# Designing a minibinder for a fimbrial assembly protein

The target was the fimbrial assembly protein of Photobacterium swingsii.

Target sequence: MKKTTLALAALIALTSGAAMANVKKDYQLNFFAQIEDGFSFERLDGKSWSEAIDIKHSALRDEFESTTVKTMVSLSSTHTQKALEAKLSKPFPVLSKKGDYTQAVALNIHLGGQDLTLGGKKIVKALSTERNALDLVIEPANKKNLASGDYEGTFAIEFEYGV

Starting binder: MILYKLLKQQGVEVIKKLESEEYPDIAFALVKNKDGEEIVVYFRLRDNGMEAYILDEIVDFEEAKKMSFEELLEKVREKNPDL

In silico complex, binder last:
């Protein structure tokens, strides 16, 4: 069986906080997908990976909220019925304040229920099909009293299929 | 450096930390993640934010436990000089 590896890159996107100081901080993350051997990785909300993913800050809880993006991994039939694996290219993604990158919040990234953060390659689908729905969960760490401002971050996912 | 604050936020077990006064924007951490995996992490603070890399293709964890900051940095730059 042939293994195929594809790296995806993300775009940095910026959002502004609300006028009530540290009450609302929004940011966006992007991915790019590269099609190879019939492989695709798409958002199911109709947006491209160049469009940022908004991460909301809860004024009440004084913390960033988790965000789920529903995705689809499509494979040619020659690579199905095998494991679909993924890892982070940079395995410790963060949200950082623009202008002061020492103000940062760690992100846990889950795909298909697997925590990819600070980890190696994970099986995100044990028995792949031509279309594999996977939840991408972006889970910021709980950190209080963050300085107001725009926060940004990126990460990239590498897939391996036909394993 | 903020990397240890970020690691603490993740709740991972930090086995060894390596820092240098000469390179205050760089650090290494040997950690056990939530799945029990032992990994070597290379942190770099750049103008556009914090970067982190797993060094499992560059150095073995047991090997890294015996190395100094300077030895690890030399190995990283030997294998990938752009880091």

Every structure and binding outcome described here was predicted by computation, not measured.

## The binder's first helix and sheet

Q9L+A52L rendered the binder less potent in the prediction. The swaps put leucine in place of a polar side chain in helix 1 and a small one in strand 4. Neither this candidate nor the starting design could be placed reliably on the target, so contacts offered no explanation.

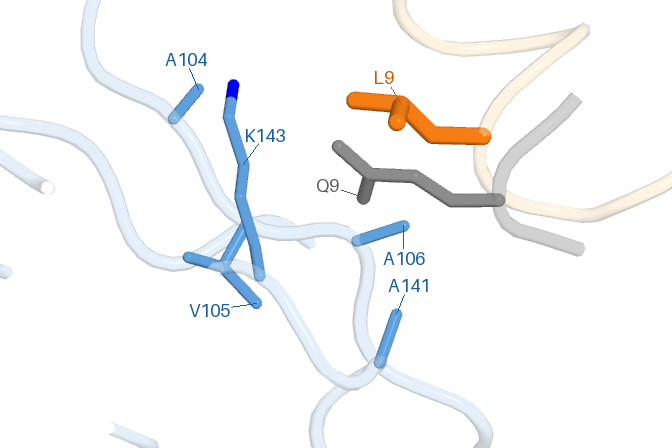
Q9L near target Ala104, Val105, Ala106, Ala141 and Lys143, with the old side chain gray, the new one orange and target residues blue. Throughout, dashed lines are the polar contacts of just the one model drawn; a bond that most other predictions lack is treated as absent in the text.

The L7D+L45I variant probably bound worse than the starting design, according to the model. It brought a charge into helix 1 and a differently branched side chain into strand 3. Its position on the target was again uncertain, leaving the cause open.

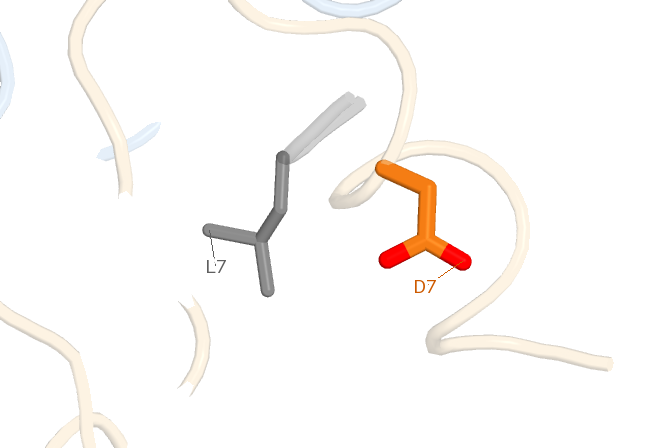
L7D, with the old binder superimposed on the new pose and no target residue near enough to draw.

With E37D+I39Y in place, predicted binding fell. Both swaps lay in strand 3, one shortening an acid and the other adding an aromatic ring. There was still no dependable pose to interpret, and the starting design remained the incumbent.

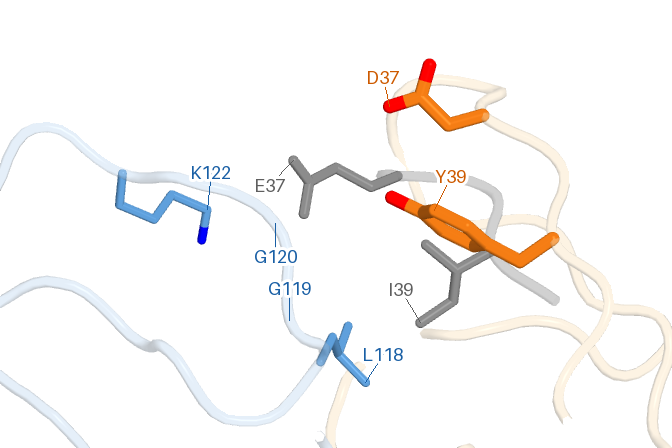
I39Y and E37D near target Leu118, Gly119, Gly120 and Lys122.

## Around target Leu118 and Phe92

The binder bearing V12D+D56N was predicted to engage the target more tightly than the incumbent did. A defined pose now emerged, although the two swapped loop residues had little part in it: Asp12 only grazed target Leu118, and Asn56 made no consistent contact. Moving a negative charge between loops may have favored this arrangement indirectly, but neither swap could be credited alone. This candidate became the incumbent.

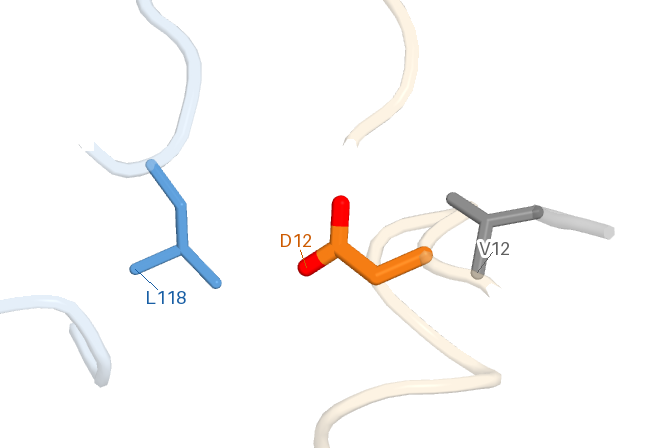
V12D beside target Leu118.

Modeled next was L7Y+I54M, which appeared to impair binding severely. In the incumbent, Leu7 of helix 1 rested against target Phe92, while Ile54 of strand 4 lay against target Pro91 and Leu118. The candidate had no well-defined pose. A bulky tyrosine or a flexible methionine may have fitted these nonpolar surfaces less well than the compact, branched originals.

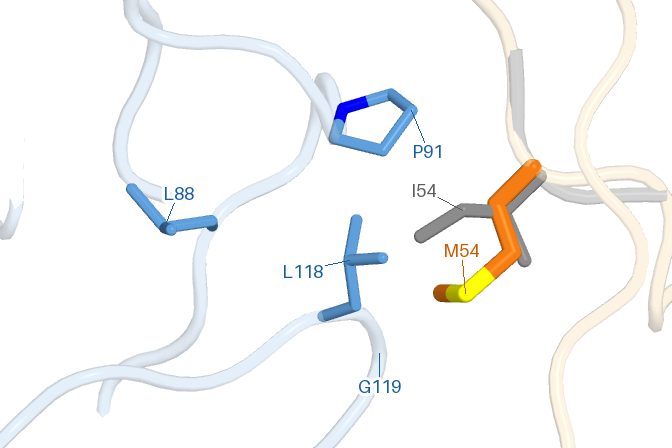
I54M, overlaid on the earlier pose, near target Leu88, Pro91, Leu118 and Gly119.

L7Y+E37F was evaluated, and its predicted binding was far weaker than the incumbent's. Binder Glu37 had only brushed target Thr117, Gly119 and Gly120, whereas Leu7 had a firmer contact with target Phe92. The pose became uncertain again. Tyrosine at position 7, shared with the previous candidate, was the likelier culprit, though it was never tested alone.

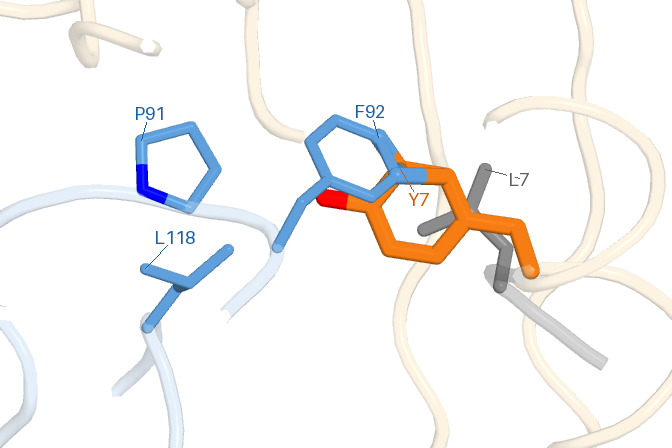
L7Y near target Pro91, Phe92 and Leu118.

## Polar contacts of the helix and loops

Q10D+E37D rendered the binder much less potent in the model. Gln10 of helix 1 had hydrogen-bonded to the backbone of target Pro93 and Leu107 and leaned on Ala106, and no trustworthy pose survived the swaps. Aspartate is shorter than glutamine and cannot normally donate a side-chain hydrogen bond, so it probably could not make the same links. Shortening the peripheral Glu37 may also have contributed.

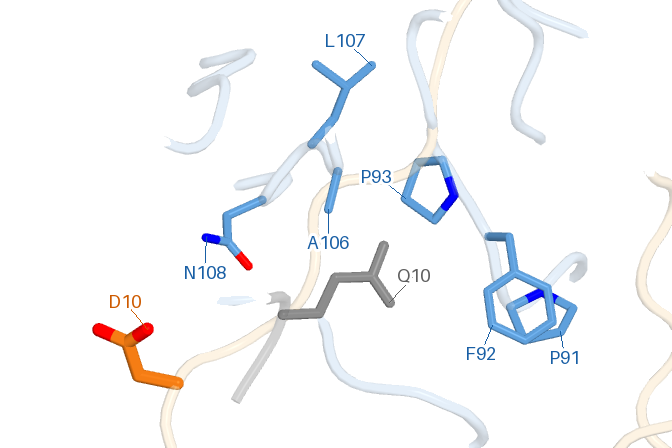
Q10D, overlaid on the earlier pose, near target Phe92, Pro93, Ala106 and Leu107.

The D35V+L45Q variant probably bound far worse, as computed. Asp35, in a binder loop, had sat against target Thr117, hydrogen-bonded to it and formed a salt bridge with target Lys122. Leu45 of strand 3 had lain against target Tyr101. Valine could make neither polar interaction, and glutamine was a less hydrophobic partner for the ring. Either loss could explain why the candidate no longer docked convincingly.

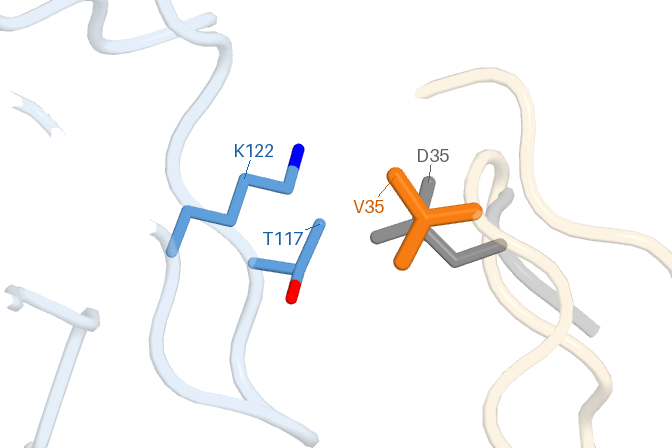
D35V beside target Thr117 and Lys122.

With Q10D+N48G in place, predicted binding fell sharply. The binder's loop residue Asn48 had used its backbone to hydrogen-bond with target Tyr101. Glycine keeps those backbone atoms, though it may have loosened the loop. The pose was unresolved, as with the earlier Q10D candidate, which strengthened the suspicion that Gln10 mattered. The V12D+D56N design stayed the incumbent.

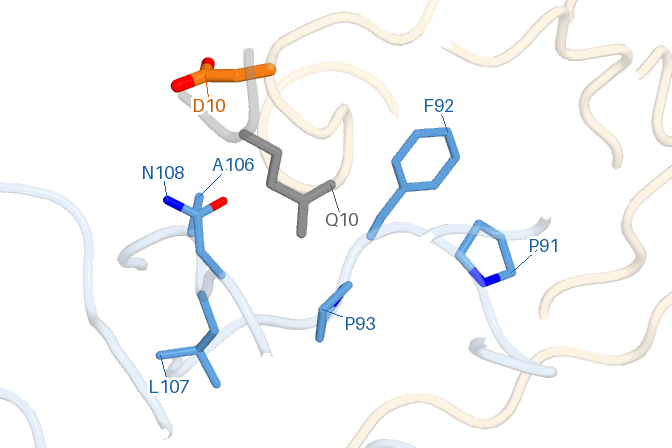
Q10D near target Pro91, Phe92, Pro93, Ala106, Leu107 and Asn108.

## Helix 1 and strand 4 at the target's aromatic residues

The binder bearing L3F+Y53F was expected to engage the target about as tightly as the incumbent did. Leu3 in helix 1 had touched target Phe92, but Phe3 held no lasting contact. In strand 4, removing the hydroxyl at position 53 exchanged a faint contact with target Pro91 for one with Lys90. Neither the Leu3 contact nor the hydroxyl seemed essential, unless the effects canceled. The swaps were not kept.

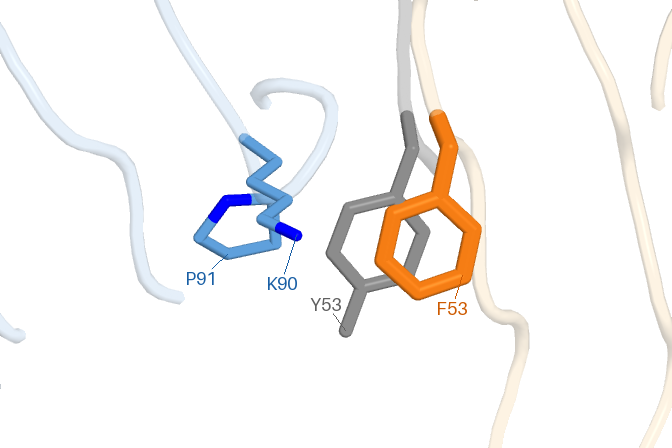
Y53F beside target Lys90 and Pro91.

Modeled next was L3I+M50A, which appeared to enhance binding. Ile3 preserved leucine's contact with target Phe92. In strand 4, Met50 had lain against target Tyr101, while Ala50 had no persistent contact. Binder Ile2 meanwhile shifted from target Thr102 to Tyr101. Trimming the methionine may have let the binder settle more comfortably, or isoleucine may have fitted better, but the pair was not separated. Both swaps joined the incumbent.

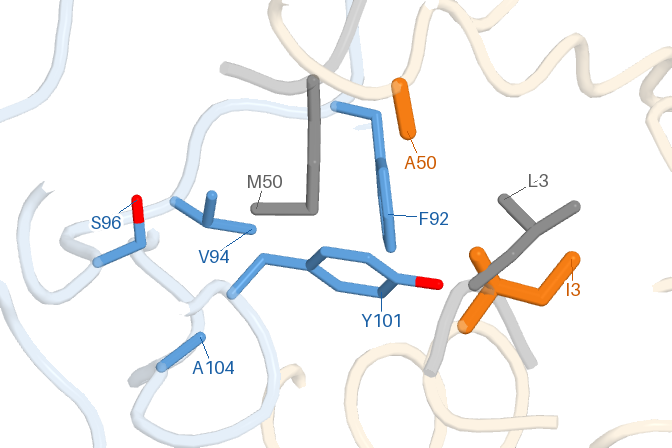
M50A and L3I near target Phe92, Val94, Ser96, Tyr101 and Ala104.

L6Y+V41I was evaluated, and its modeled binding was much weaker than the new incumbent's. Leu6 of helix 1 had nestled among target Phe92, Val94, Ala104, Val105 and Ala106, while Val41 of strand 3 only skimmed target Leu118. The candidate could not be positioned with any certainty. Tyrosine was plausibly too large and too polar at its tip for that hydrophobic patch, although an effect of Ile41 could not be excluded.

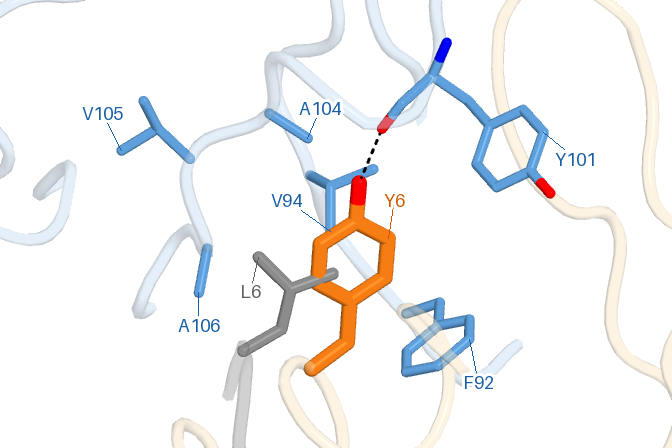
L6Y near target Phe92, Val94, Tyr101, Ala104, Val105 and Ala106.

L6R+Q10A rendered the binder far less potent by prediction. Arginine brought a long, charged side chain to the nonpolar site of Leu6. One helical turn away, alanine removed most of Gln10, which in this incumbent lay against target Phe92 and Ala106. Changing both neighbors probably undermined the helix's hold, and no clear pose remained.

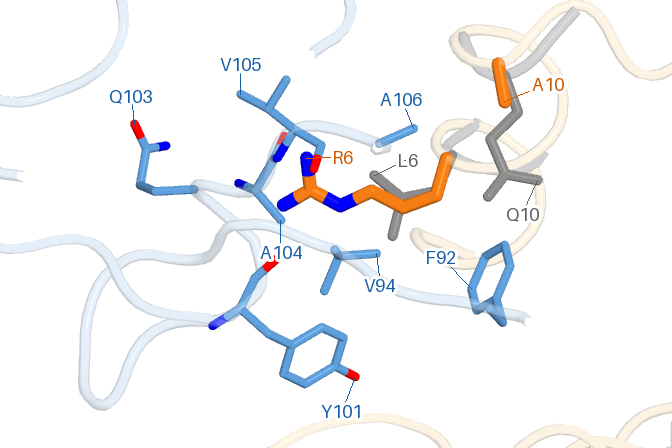
L6R and Q10A, overlaid on the earlier pose, near target Phe92, Val94, Ala104, Val105 and Ala106.

The L6R+N33W variant probably bound far worse as well, in the model. Asn33 of strand 2 had hydrogen-bonded to the backbone of target Leu118, a link the much larger tryptophan was unlikely to reproduce. The docking was again indeterminate. Every candidate that replaced Leu6 had fared badly, suggesting a need for a medium-sized hydrophobic residue there, though each had carried a second swap.

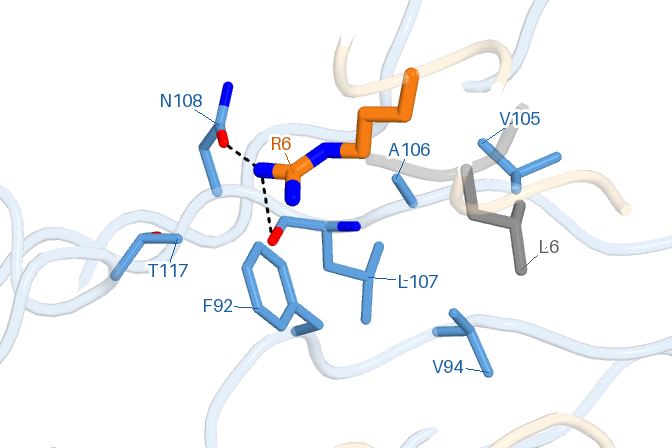
L6R near target Phe92, Val94, Val105, Ala106 and Leu107.

With I2K+D60E in place, predicted binding rose greatly. Ile2, at the binder's N-terminus, had touched target Tyr101, but Lys2 made no regular contact, and neither did aspartate or glutamate at loop position 60. The new contacts arose elsewhere: binder Asp47 and Asn48 came to rest on target Tyr101, and Ile39 on target Gly119, while binder Ala52 lost its packing against target Phe92. Replacing Ile2 may have freed Tyr101 for the Asp47 and Asn48 loop, but the contacts did not establish which swap was responsible. Both were carried forward.

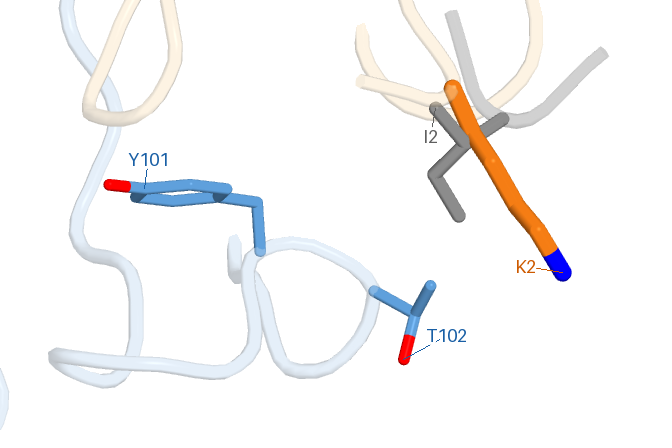
I2K near target Tyr101 and Thr102.

## The complex and the target's preferences

The best design overall carried I2K+L3I+V12D+M50A+D56N+D60E. It was predicted to bind far better than the starting design, with a confidently modeled interface.

Final binder: MKIYKLLKQQGDEVIKKLESEEYPDIAFALVKNKDGEEIVVYFRLRDNGAEAYILNEIVEFEEAKKMSFEELLEKVREKNPDL

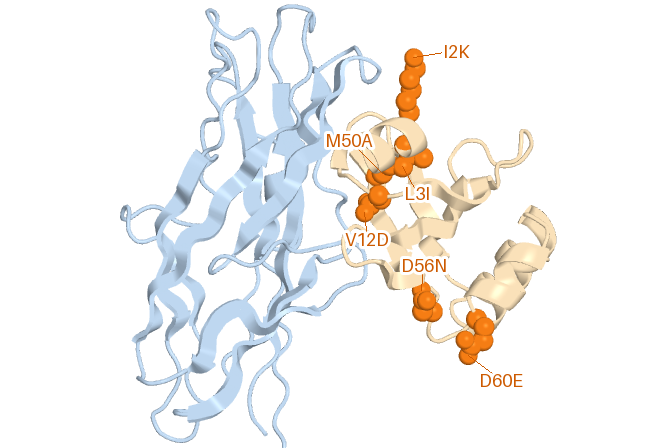
The final complex, with the target pale blue, the binder pale orange and side chains that differ from the start as orange spheres.

The predictions favored a hydrophobic center around target Phe92, met by binder Ile3, Leu6, Leu7 and Phe43, with Leu6 also reaching target Val94 and Ala104 through Ala106. Aliphatic side chains suited the helix positions. Beside them, the glutamine amides of binder Gln9 and Gln10 hydrogen-bonded to the backbone of target Ala106 and Leu107, respectively.

At the target's Leu118 and Gly119 loop, the models favored branched nonpolar residues, supplied by binder Val31, Ile39, Val41 and Ile54. Polar partners bordered them: binder Asn33 bonded to the Leu118 backbone, Lys34 to target Asn108 and Asp115, and Asp35 to target Thr117 and Lys122. Along strand 4, binder Ala50 and Ala52 formed backbone-to-backbone hydrogen bonds with target Phe92 and Lys90, where small side chains sufficed. Binder Asp47 and Asn48 covered target Tyr101.

The predictions argued against tyrosine or arginine at binder position 6, tyrosine or aspartate at 7, and shortening Gln10. More tentatively, they disfavored giving up the polar groups of Asn33 and Asp35. Because all swaps came in pairs, these preferences remained inferences. The predicted gains came from keeping the central contacts while changing residues at the rim of the interface or beyond it.